# A nanobody against a helical surface of a DUF4248 protein

A histidine, with a ring suited to both packing and hydrogen bonding, sat on one helix of the target, a DUF4248 domain-containing protein from Parabacteroides.

Target sequence: MNTNRIYGHQELALLYFPNVLPSSASTQLTRFIRRDPELLSALEAIGYRKGLRLYTPLQVRTIVDHMGDPENWNL

Starting nanobody (VHH) sequence: EVQLLESGGGEVQPGGSLRLSCAASGFTVSSAAMSWYRQAPGKQREWVSVIQTSGVTGYAESVKGRFTISRDNAKNTLYLQMSSLRAEDTAVYYCAKRSFYPSGEGYGYWGQGTLVTVKP

Backbone model:
Amino acid sequence: MNTNRIYGHQELALLYFPNVLPSSASTQLTRFIRRDPELLSALEAIGYRKGLRLYTPLQVRTIVDHMGDPENWNL
Amino acid sequence: EVQLLESGGGEVQPGGSLRLSCAASGFTVSSAAMSWYRQAPGKQREWVSVIQTSGVTGYAESVKGRFTISRDNAKNTLYLQMSSLRAEDTAVYYCAKRSFYPSGEGYGYWGQGTLVTVKP
Repeated sequence: MNTNRIYGHQELALLYFPNVLPSSASTQLTRFIRRDPELLSALEAIGYRKGLRLYTPLQVRTIVDHMGDPENWNL
Repeated sequence: EVQLLESGGGEVQPGGSLRLSCAASGFTVSSAAMSWYRQAPGKQREWVSVIQTSGVTGYAESVKGRFTISRDNAKNTLYLQMSSLRAEDTAVYYCAKRSFYPSGEGYGYWGQGTLVTVKP
């Protein structure tokens, strides 16, 4: 995926969870971030807070570093 | 094949410092999220610190301000600089490489560990 741009929270969530309702995908992305203390700590260091609507390129790359490329989730 | 070899553990007095090293082979240390974990006798393994591919770092609250994670790409080595050591830091320290698909859960590659003992 292209990590060099801003993503919306739901937009990013649907990349990881494409076969569920958009609200369910959003909830699942939040759950995956917040239950992983390594990812959460790194994201909070660069401006993440619960309820974040837009992710910077650095935040997106950090998510991909920890969760993997979403293309690999849906093979 | 991925291998991780920790070194630099030993005995120190409270308030002392140590630098742990983790020599990596089979991959480039900057190409993956790398972490340190520790396990005290009779306790569950706990996360200590992470460095992401971007260089963004994270720390457990218990070590924040005292420990620093870093890497040297030329030597393909991960480091943990520990300072202001306390008795509760006594543990076997492990470095770990993130593994994702198909496992999807936690780290898939671990070193054998290096013992740090903080004695009075």

Every structure and outcome in this account was computed, and none was measured in the laboratory. Residues were numbered sequentially along each chain, without an antibody numbering scheme. Each variant was compared with the baseline, the best design up to that point.

## S35Y

S35Y, in CDR1, weakened predicted binding relative to the starting design. Neither molecule could be placed reliably on the target, so no contact explained the loss. The binder kept Ser35.

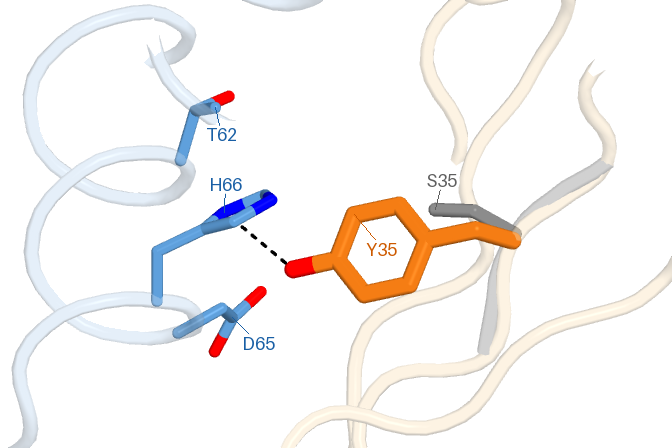
S35Y, with the old binder laid onto the new pose, the old side chain in gray, the new one in orange and target Thr62, Asp65 and His66 in blue. Only one of the repeated predictions is pictured each time, with dashes for its possible hydrogen bonds; the text goes by what most predictions agree on, which may be fewer bonds.

## Q52Y

With Q52Y in place, predicted binding rose sharply. The previously uncertain complex took on a defined arrangement, in which this CDR2 tyrosine lay against target Ala42, Thr62, Asp65 and His66 and hydrogen-bonded to the histidine. A rigid ring with a polar tip probably bridged these helical residues better than a flexible glutamine. The variant became the baseline.

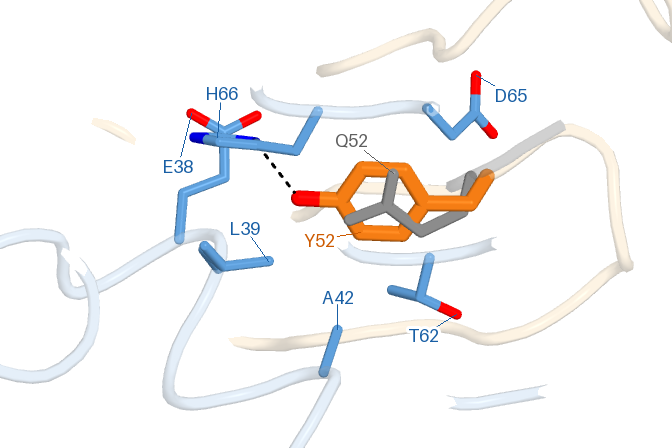
Q52Y among target Glu38, Leu39, Ala42, Thr62, Asp65 and His66.

## E105L

After E105L, the binder was expected to match the baseline in affinity. The CDR3 glutamate had lacked a consistent partner, whereas leucine reached target Met67 and Trp73. Binder Val50 meanwhile lost its packing against target Glu38. The added hydrophobic contact brought no net benefit, and Glu105 stayed.

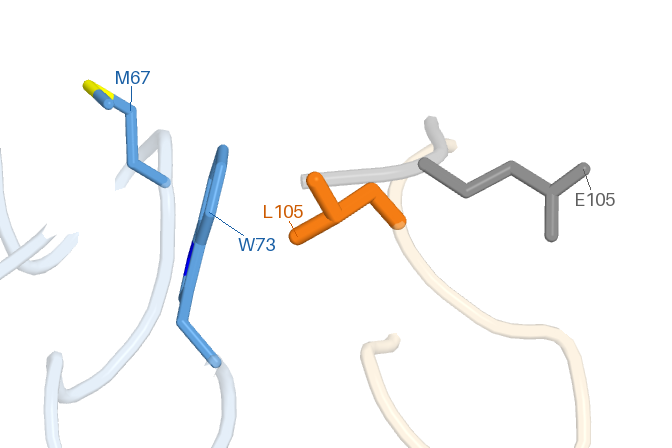
E105L beside target Met67 and Trp73.

## T57I

T57I left modelled binding steady. The CDR2 threonine had grazed target Ser41, Ala42 and Ala45, and isoleucine only brushed the two alanines. The position seemed too peripheral for its polarity to matter, and the mutation was set aside.

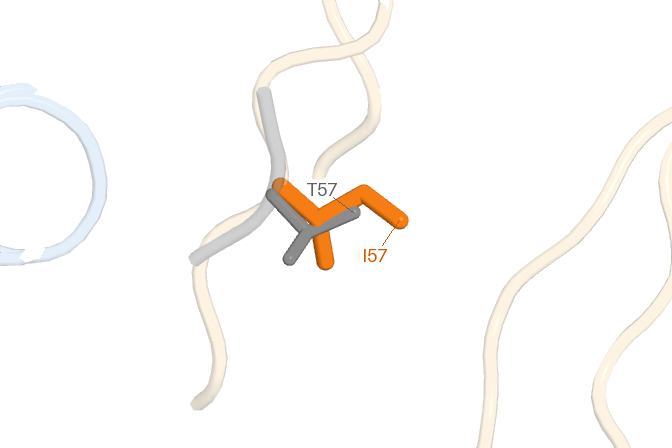
T57I, with no target residue near enough to be drawn.

## V50H

With V50H in place, predicted binding fell steeply. Like the CDR2 valine, histidine packed against target Glu38, and it added a hydrogen bond to that residue, as did binder Trp47. However, Trp47 lost its packing against target Pro37 and Ser41, and binder Val56 lost target Ala42. The larger, more polar ring apparently disturbed its neighbours more than the new bonds could repay. Val50 was retained.

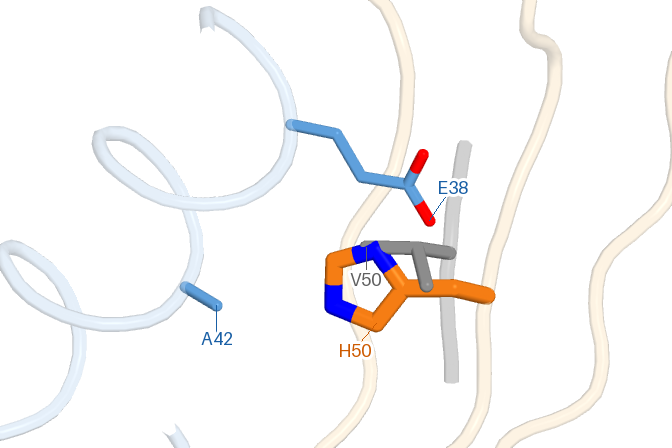
V50H beside target Glu38 and Ala42.

## Y52F

After Y52F, the binder showed a loss in computed affinity. Phenylalanine kept all the packing partners of the tyrosine but could not hydrogen-bond to target His66. New contacts from framework Tyr37 and Trp47 to target Glu38 did not compensate, suggesting that the hydroxyl itself contributed. The baseline kept its tyrosine.

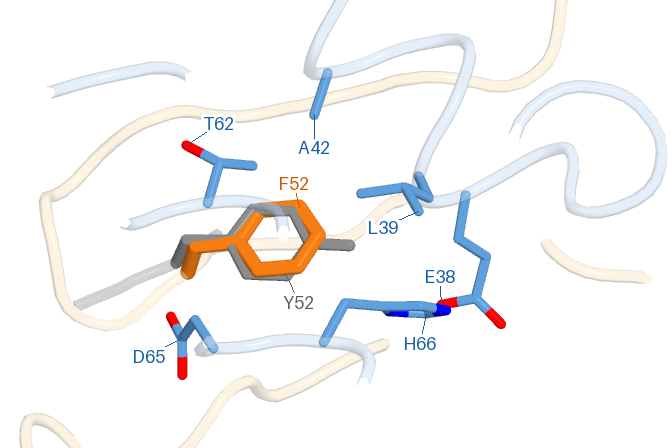
Y52F among target residues including Ala42, Thr62, Asp65 and His66.

## G58L

G58L made predicted binding deteriorate severely. The CDR2 glycine had skimmed target Ser41 and Ala42, while the leucine variant had no dependable placement. The backbone may have passed too close to the target helix to admit a side chain, and the mutation was dropped.

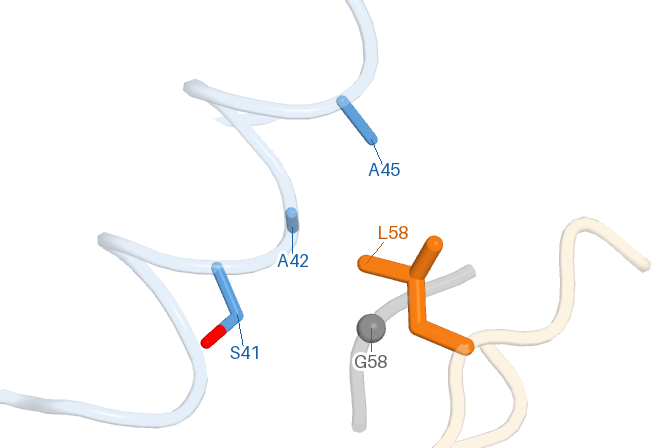
G58L beside target Ser41, Ala42 and Ala45.

## S54A

With S54A in place, modelled binding rose. The CDR2 serine had lightly touched target Leu58, Thr62 and Asp65, and alanine made similarly faint contact with Leu58, Arg61 and Asp65. Elsewhere, binder Tyr37 gained packing and Trp47 a hydrogen bond with target Glu38, while binder Tyr101 met target Asn72. Shedding a hydroxyl with no bonding partner on the target perhaps let the binder seat better. Ala54 joined Tyr52 in the baseline.

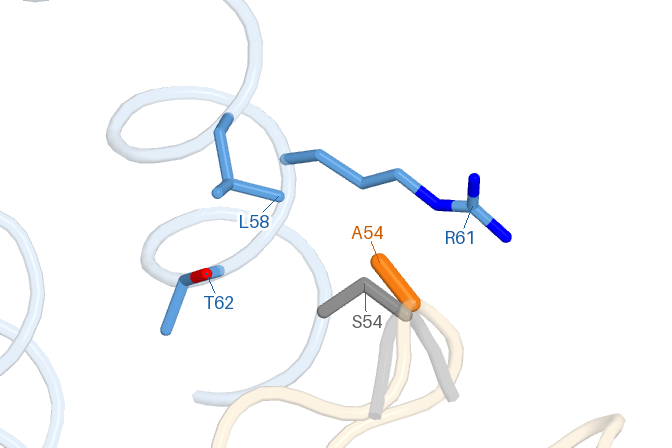
S54A beside target Leu58, Arg61 and Thr62.

## G58D

After G58D, the binder showed a large loss in predicted affinity. The glycine's light contact with target Ser41 and Ala42 again gave way to an uncertain complex. Since aspartate fared like leucine, limited room or a need for glycine's backbone flexibility seemed a likelier cause than charge alone. Gly58 remained.

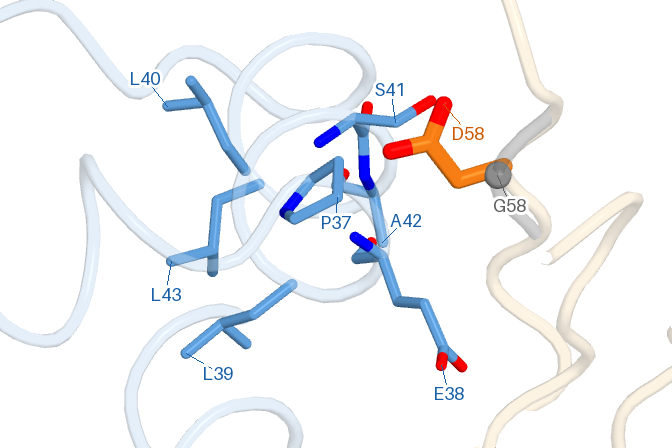
G58D, with the variant laid onto the earlier design's pose beside target Pro37 through Leu43.

## Y52F in the presence of Ala54

Y52F weakened predicted binding against this baseline too. The ring kept its packing but lost the hydrogen bond to target His66, and binder Arg98 also lost a hydrogen bond to that histidine. Binder Phe100 gained packing against target His66 and Met67, which was apparently no substitute for the polar contacts. Tyr52 was kept.

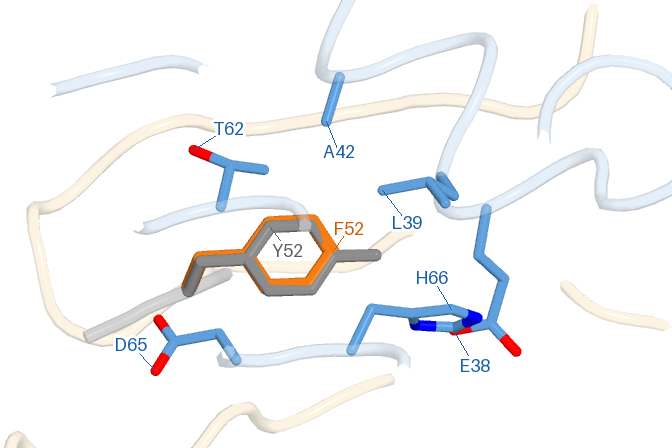
Y52F with target Glu38, Leu39, Ala42, Thr62, Asp65 and His66.

## G108L

With G108L in place, computed binding strengthened. Neither residue at this CDR3 position made lasting contact with the target, so the effect was presumably indirect, perhaps through the shape of the loop. Binder Arg98 gained a salt bridge to target Glu38, and binder Phe100 settled against target His66 and Met67. In exchange, Arg98 lost its hydrogen bond to the His66 backbone, and binder Tyr37 and Tyr101 lost their packing against target Glu38 and Asn72, respectively. Leu108 was carried forward.

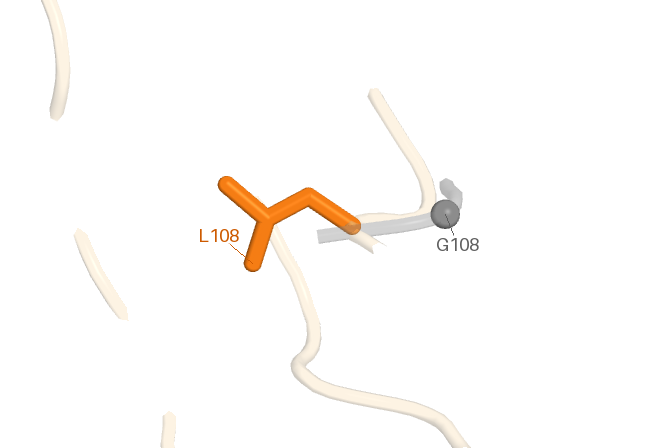
G108L, with no target residue close enough to appear.

## S99G

After S99G, predicted affinity was on a par with the baseline. Neither serine nor glycine engaged the target consistently from this CDR3 position, and any added flexibility seemed to matter little. The serine stayed.

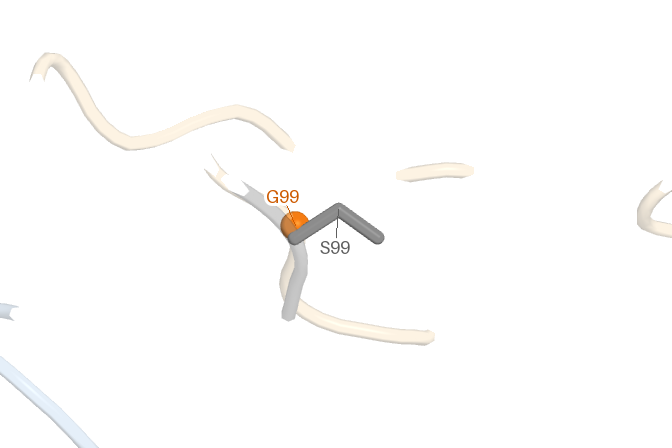
S99G, with no target residue within drawing range.

## G58E

G58E greatly weakened modelled binding. Where glycine had skirted target Ser41 and Ala42, glutamate packed against and hydrogen-bonded to target Asn72, with the binder in a different pose. That bond probably reflected displacement from an arrangement that could not accommodate the glutamate. The baseline was unchanged.

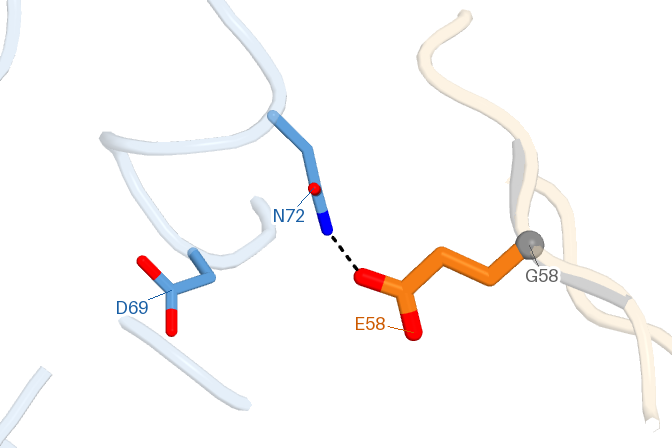
G58E, with the old binder laid onto the new pose beside target Asp69 and Asn72.

## Y59R

With Y59R in place, predicted binding stayed level. Both residues hydrogen-bonded to target Ser41 through the CDR2 backbone, which likely explained why such different side chains served about equally. Tyr59 was retained.

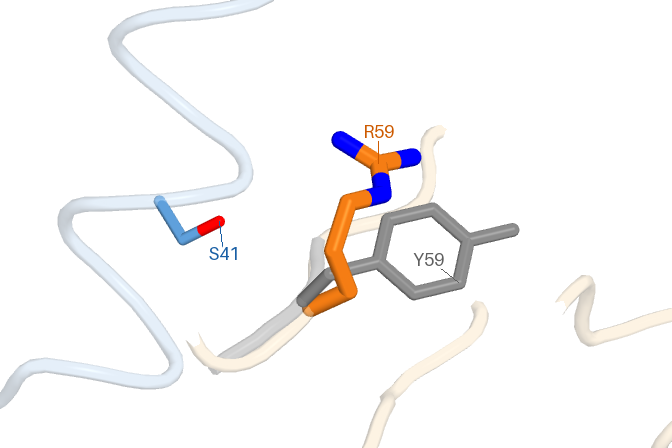
Y59R beside target Ser41.

## Y52Q

After Y52Q, the binder was predicted to lose much of its affinity. The restored glutamine packed only against target Thr62, giving up Ala42, Asp65 and both kinds of contact with His66. Binder Trp47 also lost its hydrogen bond to target Glu38. Ala54 and Leu108 evidently could not make up for the binder's missing ring, and the tyrosine stayed.

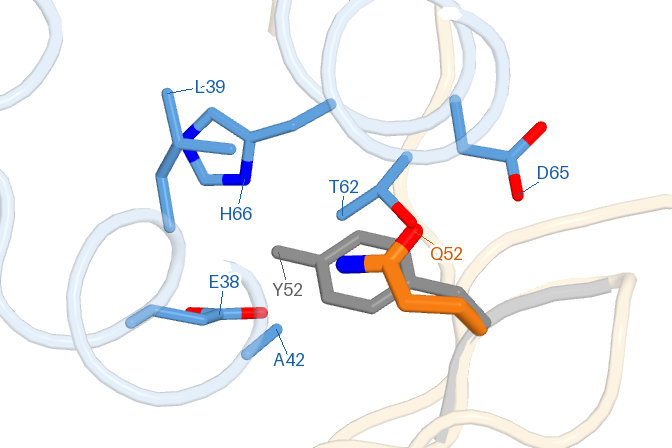
Y52Q among target Glu38, Leu39, Ala42, Thr62, Asp65 and His66.

## R98Y

R98Y caused predicted binding to deteriorate sharply. Tyrosine preserved the CDR3 arginine's packing against target His66 but replaced its salt bridge to target Glu38 with a hydrogen bond. With both partners still engaged, the missing positive charge was the likeliest cause. Arg98 was kept.

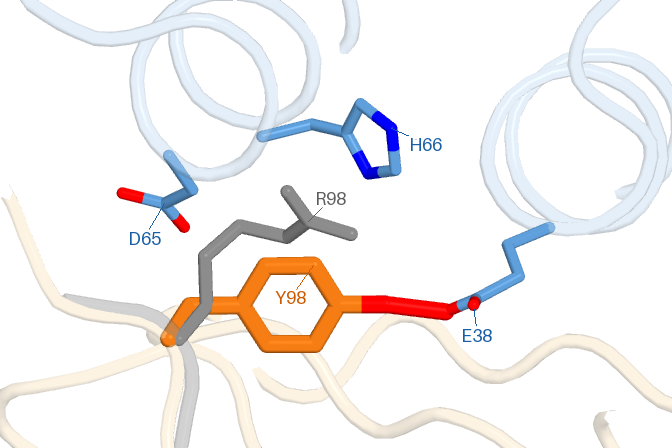
R98Y beside target Glu38, Asp65 and His66.

## V56M

With V56M in place, computed binding fell far below the baseline. The CDR2 valine had nestled against target Ala42, Ile46 and Leu58, whereas methionine missed Ala42. Binder Tyr52 gained contact with target Leu39, but binder Trp47 lost its hydrogen bond to target Glu38. Both side chains were hydrophobic, so the patch appeared to prefer valine's compact, branched shape. The mutation was not adopted.

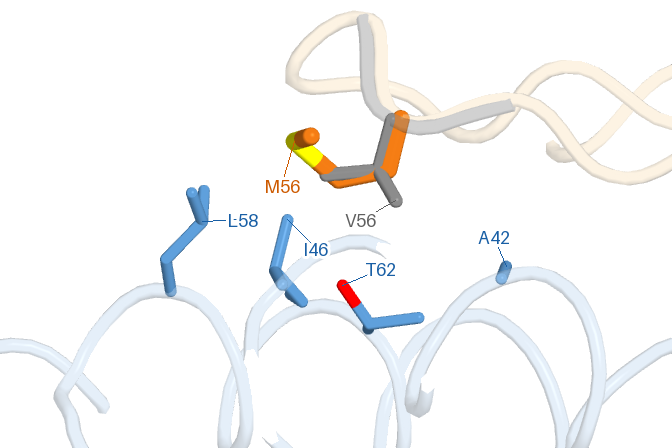
V56M beside target Ala42, Ile46, Leu58 and Thr62.

## The design with Q52Y, S54A and G108L

The best design overall combined Q52Y, S54A and G108L. It had a confidently modelled interface and was predicted to bind far better than the starting nanobody.

Final sequence: EVQLLESGGGEVQPGGSLRLSCAASGFTVSSAAMSWYRQAPGKQREWVSVIYTAGVTGYAESVKGRFTISRDNAKNTLYLQMSSLRAEDTAVYYCAKRSFYPSGEGYLYWGQGTLVTVKP

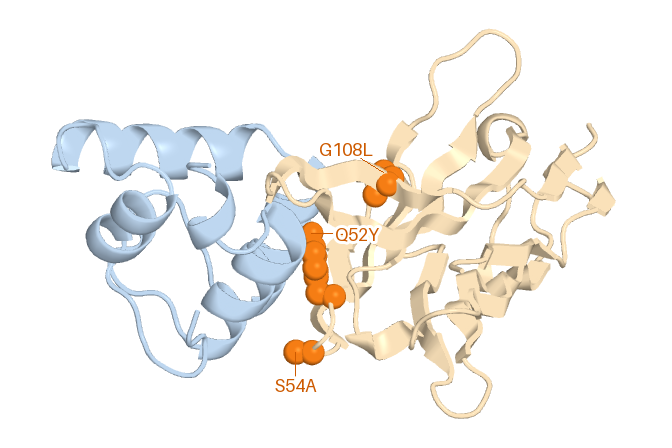
The whole final complex, with the target in pale blue, the binder in pale orange and the side chains that differed from the start as orange spheres.

## What the target asked of a binder

The predictions favored an interface organized around target His66 and Glu38. At the histidine, they preferred an aromatic ring with a hydroxyl at binder position 52, where phenylalanine was poorer than tyrosine and glutamine far poorer. At the glutamate, they preferred the positive charge of binder Arg98. In the final model, binder Ser35, Tyr37 and Trp47 also hydrogen-bonded to Glu38. Binder Thr53 hydrogen-bonded to target Arg61 and Asp65, and binder Phe100 covered target His66, Met67 and Gly68, although neither position was varied.

Around these contacts, the models favored small or compact binder residues: serine at 35, valine at 50 and 56, alanine at 54 and glycine at 58. They also favored leucine at 108, despite its lack of steady target contact, and were indifferent to the mutations tried at 57, 59, 99 and 105.

The predictions argued against adding a side chain at binder position 58, enlarging 35, 50 or 56, or removing the hydroxyl at 52 or the charge at 98. An extra hydrogen bond did not raise predicted affinity when it came at the expense of the surrounding fit.